# Fitting an antibody to an acidic, partly hydrophobic site on thioredoxin

How does a binder cover hydrophobic side chains when their neighbours are carboxylates that prefer water? That was the problem on thiol reductase thioredoxin, where a helix and nearby loops mixed the two. Every structure and effect described here was computed rather than measured.

Target sequence: MRRVTIKNFWSYDSDECNIQIPIIKDLEEIFKGRVVFENINAEENKEEVERYGIKEFPTIIVECNGREKERFIGLTQELFLKKAIERALSECQ

Starting antibody Fv: VH: QVQLQQSGTELMRPGASVKISCKAFGYTKNFPMINWMKQRPGQGLDWIGYIYPELGITTNNRKFKGKATLTVDRSSSTAYMELSSLTSEDSAVYYCARNKFSSGKRAYWGQGTLVTVSA VL: DIVLTQSPTYLAVSLGQRATISCRASESNIDPEYLQMHWYQQKPGQPPKLLIYRASNLASGIPARFSGSGSRTDFTLTINPVETDDVATYYCQQTYFGKLTFGSGTKLEIK

Numbering runs sequentially along each chain. Binder residues are marked heavy or light, and all others are the target's. At the start, the heavy chain met D13, D15, E16, I19 and L75, while the light chain covered W10, Y12, I21, P22 and K25.

## The third loops and the target helix

The first variant, heavy S102R with light R54A/F97R, was predicted to destabilize the complex severely. Heavy S102 had hydrogen-bonded to D13, light R54 had rested against Y12, and light F97 had covered I21, P22 and K25. No reliable pose emerged to show which change mattered.

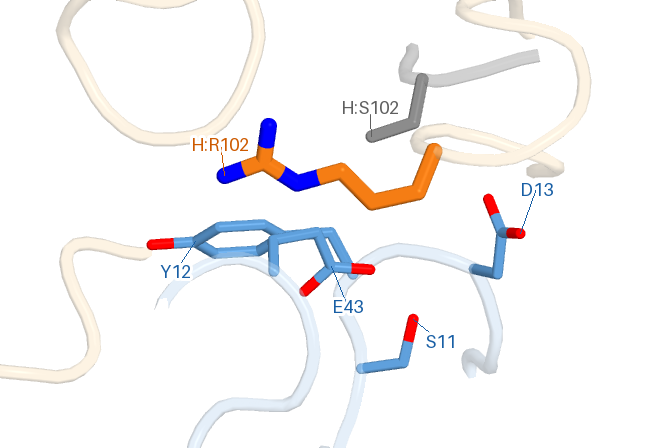
Heavy S102R near target Y12 and D13, with the old side chain gray, the new one orange and target residues blue. In every panel, a dashed line is a polar contact in that particular model; a bond that most other predictions lack is treated as absent in the text.

Judged against the starting design, the light F97L variant's predicted hold was firmer. Leucine kept I21 and P22 and let go of K25, so the smaller side chain may have fitted that hydrophobic patch more comfortably. This became the running best.

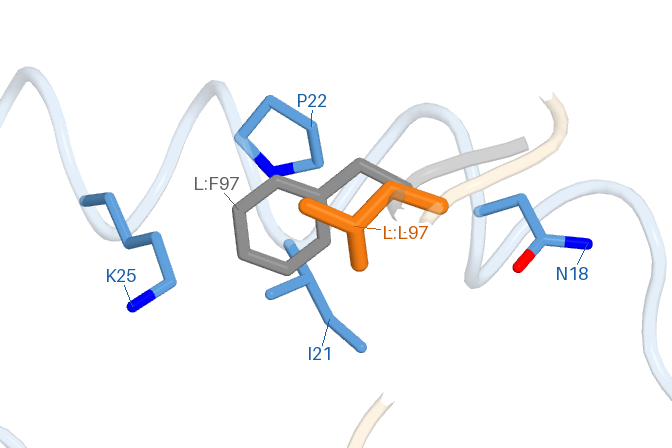
Light F97L beside target I21, P22 and K25.

## The heavy chain around target D15

With heavy M33N/Y50M and light Q36M, what we got was a steep decline in predicted binding. Heavy M33 had lain against D15 and I19, heavy Y50 had grazed I19, and light Q36 had met Y12. The variant could not be placed with confidence, leaving the cause open.

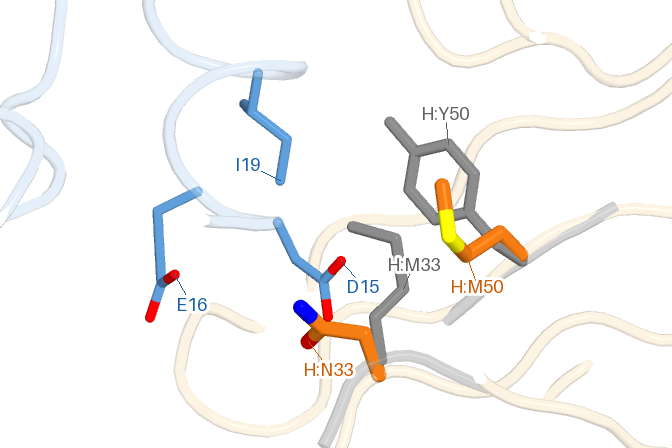
Heavy M33N/Y50M, laid onto the earlier pose, near target D15, E16 and I19.

Under heavy P32E, predicted affinity held about steady. Neither side chain made a lasting target contact, which may be why the added charge mattered little. The proline stayed.

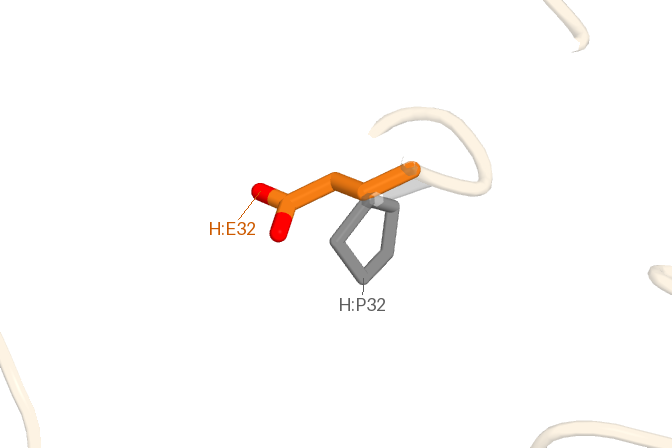
Heavy P32E, with no target residue close enough to draw.

In this binder, heavy N99R/S102T/S103K boosted modelled binding. Heavy N99 had lacked a steady partner, whereas arginine formed a salt bridge with D15. Heavy positions 102 and 103 gave up D13, heavy I57 left I19, and light D31 lost its bridge to K25. Pairing the carboxylate plausibly outweighed those losses, though the arginine was never tested alone. All three changes were carried forward.

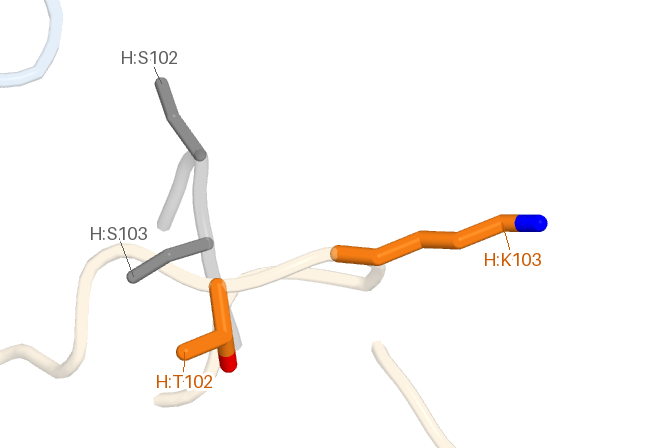
Heavy S102T/S103K, with the old binder laid onto the new pose and no target residue near enough to draw.

## Both flanks of the helix

Heavy R99H with light Y34D/L97T was a large loss for predicted binding. It removed the arginine paired with D15, the ring against W10, I21 and K25, and the leucine on I21 and P22. Polar replacements probably suited that surface poorly, but there was no trustworthy pose to check.

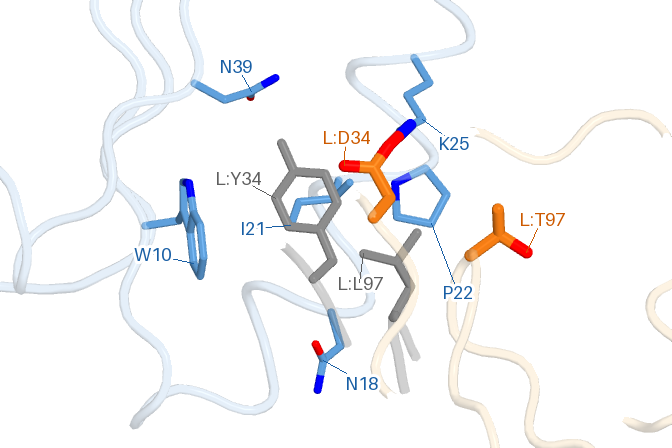
Light Y34D/L97T near target W10, I21, P22 and K25.

Heavy L55S with light D31E/Y34D greatly destabilized the modelled complex. The pose shifted, and heavy position 55 traded L75 for Q77. Light position 31 lost its faint touch on K25, while light D34 only brushed N18, abandoning the tyrosine's three partners. Both variants containing light Y34D had now fared badly, although neither isolated it.

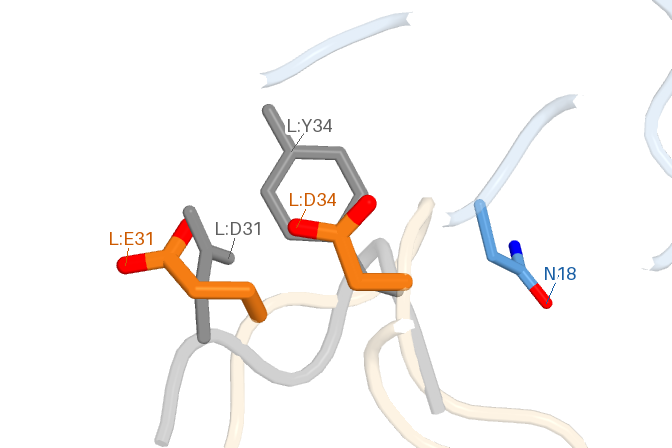
Light D31E/Y34D near target N18, with the old binder laid onto the new pose.

Against the running best, the heavy M33H variant's computed hold was looser. Histidine kept D15 but lost I19. Elsewhere, light Q36 left Y12 and heavy L55 gained Q77. Perhaps a rigid, polar ring fitted this spot less well than flexible methionine.

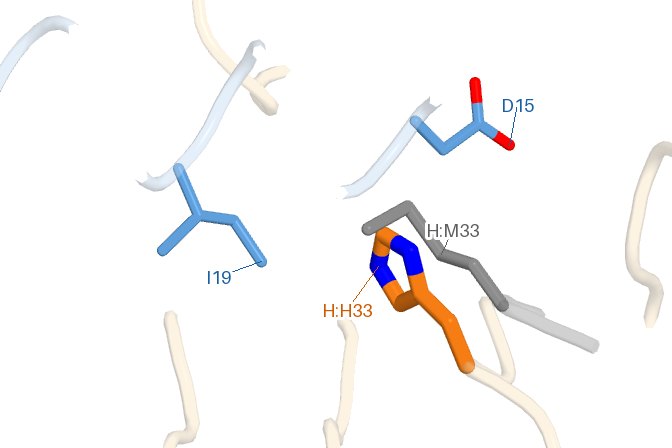
Heavy M33H beside target D15 and I19.

Introducing light R54L/L97I/G98D brought a sharp decline in expected binding. Light L54 still touched Y12 and D13 but could not form arginine's salt bridge with D13. Light I97 added K25 and a backbone hydrogen bond to N18, and light D98 reached P22. Those gains may have been outweighed by making the binder more negative against an acidic site.

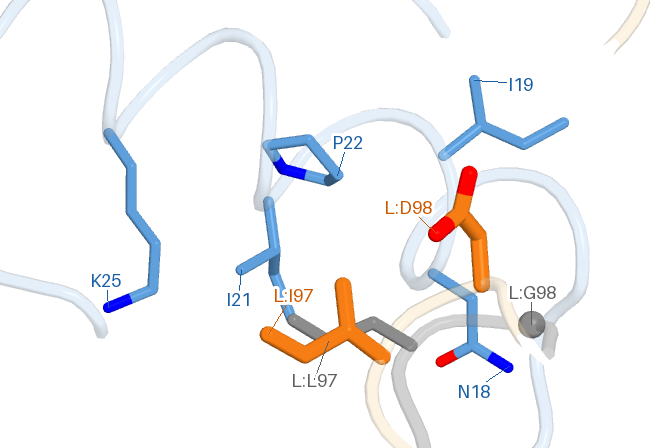
Light L97I/G98D near target N18, I21, P22 and K25.

Under heavy M33V, computed affinity stayed roughly level, and methionine was retained. Valine kept D15 and lost I19, just as histidine had, so the contacts did not explain their different outcomes. Nonpolar character may have counted for more than reach.

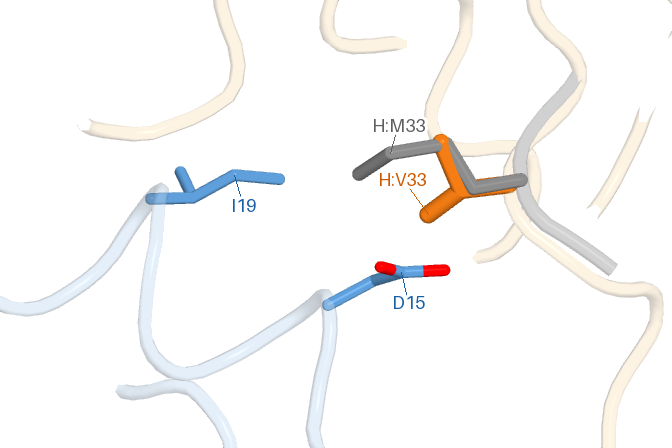
Heavy M33V beside target D15 and I19.

## The second heavy loop and the light-chain patch

Heavy Y52P reduced predicted binding. Tyrosine had spanned E16, I19 and L75, whereas proline reached only I19. Light D31 regained K25, but light Q36 lost Y12. The missing ring was a likely cost, and proline may also have constrained the loop.

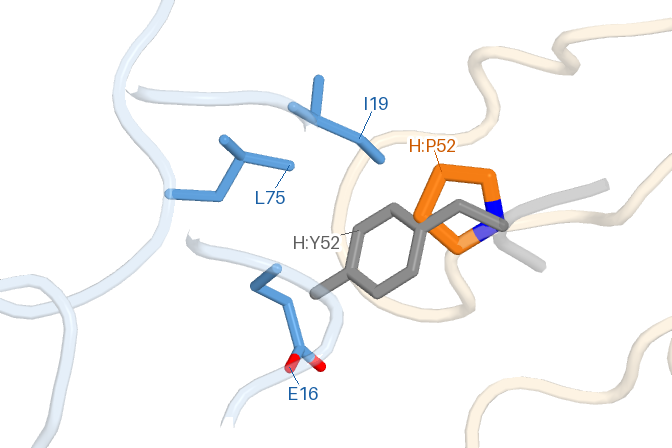
Heavy Y52P near target E16, I19 and L75.

Heavy I57V with light E33P/L97A was a major loss for modelled binding. Heavy position 57 remained marginal, and light P33 kept W10 while removing a negative charge near E44. Light A97 gained a backbone hydrogen bond to N18 but no longer covered I21 and P22. That uncovered patch was a reasonable suspect among the three changes.

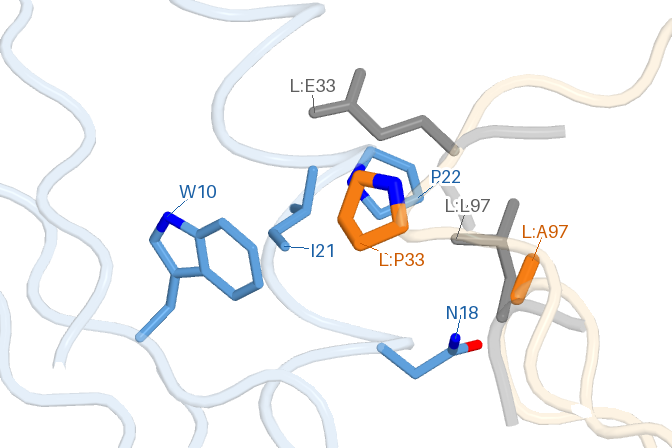
Light E33P/L97A near target W10, N18, I21 and P22, with the old binder laid onto the new pose.

Heavy Y52W was predicted to destabilize the complex markedly. Tryptophan held on to L75 but lost E16 and I19, and light Q36 left Y12. Being aromatic was apparently not enough, as the larger ring seemed unable to sit where tyrosine had.

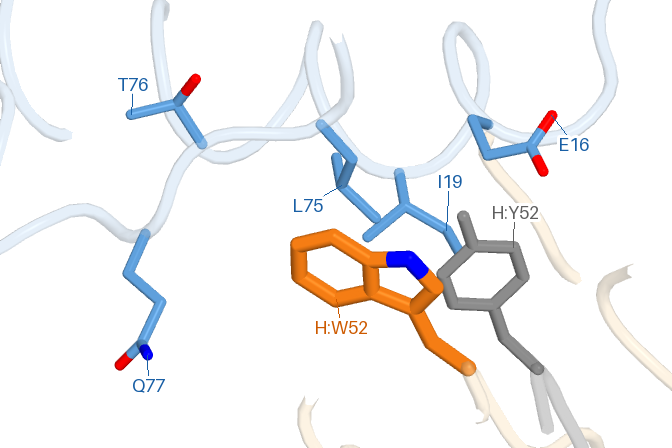
Heavy Y52W near target E16, I19 and L75.

With heavy Y52F and light Y34F/L97F, the expected hold was far looser than the running best's. Heavy F52 lost I19, light F34 kept the tyrosine's partners, and light F97 exchanged I21 for K25. Undoing the earlier leucine change probably contributed, as might either missing hydroxyl.

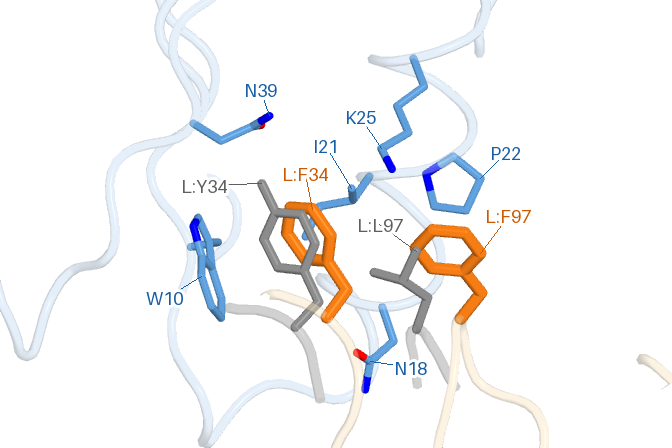
Light Y34F/L97F near target W10, I21, P22 and K25.

Heavy Y52F on its own gave a decline in predicted binding. The ring kept E16 and I19 but traded L75 for D15. Heavy M33 and heavy Y50 lost I19 as heavy I57 picked it up, and the third heavy loop gained backbone hydrogen bonds to D13. The hydroxyl may therefore have helped to seat the ring and its neighbours.

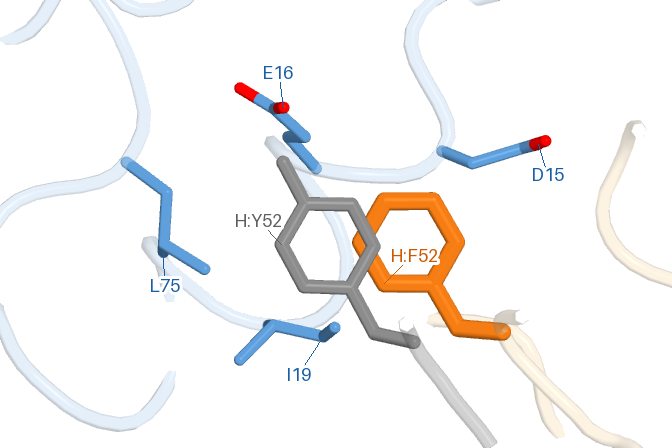
Heavy Y52F near target D15, E16, I19 and L75.

Under light L97N, modelled affinity went down steeply. No dependable pose was found. Asparagine is close to leucine in size, however, which suggested that a polar amide was poor company for I21 and P22.

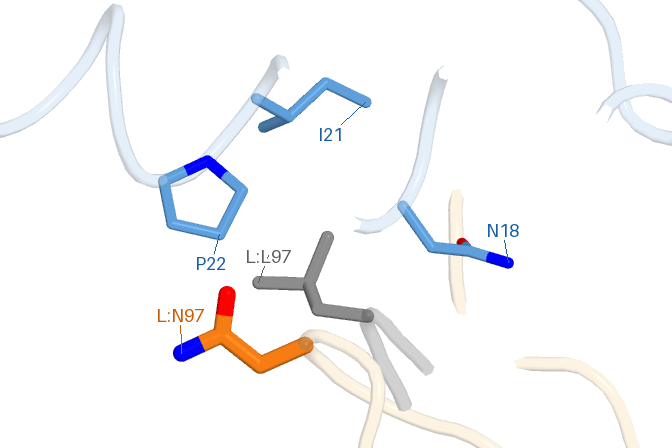
Light L97N, laid onto the earlier pose, near target N18, I21 and P22.

Heavy Y50H/L55D with light L97F strongly reduced computed binding. Heavy Y50 had leaned on I19, heavy L55 on L75, and light L97 on I21 and P22. Two of those contacts received more polar side chains and the third a less favored one, but the pose was too uncertain to apportion blame.

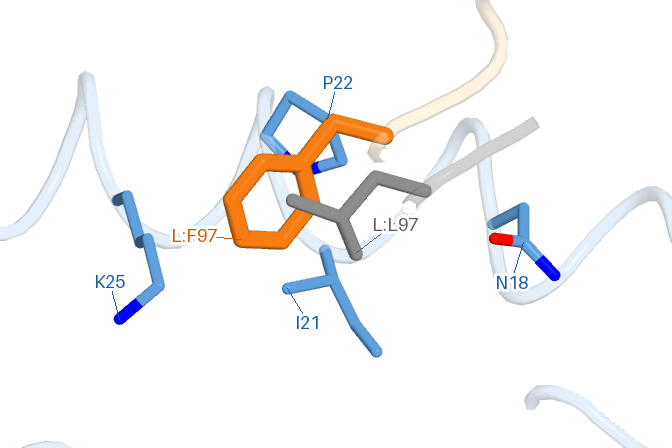
Light L97F near target I21, P22 and K25.

## The third heavy loop and the target aspartates

Heavy K100P/F101Y/T102S was a large gain for predicted binding and became the running best. Heavy F101 had simply rested against D13 and D15, whereas tyrosine kept D13 and hydrogen-bonded to D15. Heavy S102 recovered a backbone hydrogen bond to D13. Heavy P100, like the lysine before it, had no steady partner, but may have shaped the loop.

The pose also shifted. Heavy M33 gained a backbone hydrogen bond to D15, while heavy Y52 left L75 and the first light loop left W10. Better pairing of the aspartates was a plausible explanation, with the credit belonging to the three changes together.

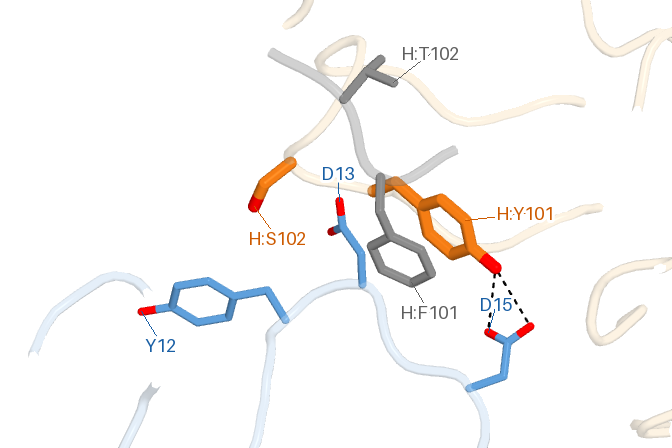
Heavy F101Y/T102S near target Y12, D13 and D15, with the old binder laid onto the new pose.

## The whole interface

That variant was the best overall, with a confidently modelled interface and far better predicted binding than the start. It carried heavy N99R/K100P/F101Y/S103K and light F97L.

Final sequence: VH: QVQLQQSGTELMRPGASVKISCKAFGYTKNFPMINWMKQRPGQGLDWIGYIYPELGITTNNRKFKGKATLTVDRSSSTAYMELSSLTSEDSAVYYCARRPYSKGKRAYWGQGTLVTVSA VL: DIVLTQSPTYLAVSLGQRATISCRASESNIDPEYLQMHWYQQKPGQPPKLLIYRASNLASGIPARFSGSGSRTDFTLTINPVETDDVATYYCQQTYLGKLTFGSGTKLEIK

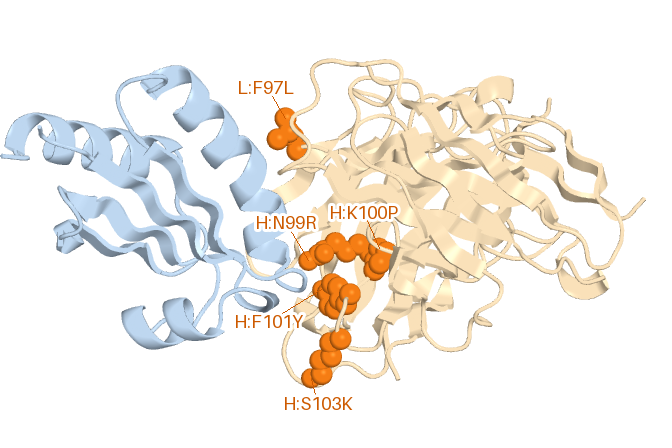
The final complex, with the target pale blue, the binder pale orange and side chains that differ from the start as orange spheres.

So what did this target want? At its acidic stretch, the predictions favored positive charge and hydrogen-bond donors. Heavy R99 and heavy Y101 met D15, while heavy S102 and heavy K103 made backbone hydrogen bonds to D13, although these were only tested in groups.

Along the helix, single changes gave clearer evidence. The predictions favored tyrosine at heavy 52 against E16 and I19, nonpolar methionine or valine at heavy 33, and leucine at light 97 beside P22. Less directly, they supported keeping light Y34, which ended up against I21 and K25 and hydrogen-bonded to E28 and N39.

They argued against resizing heavy Y52 or removing its hydroxyl, and against polar side chains at heavy 33 or light 97. More tentatively, they disfavored adding carboxylates to the binding face, opposite a site that already had plenty.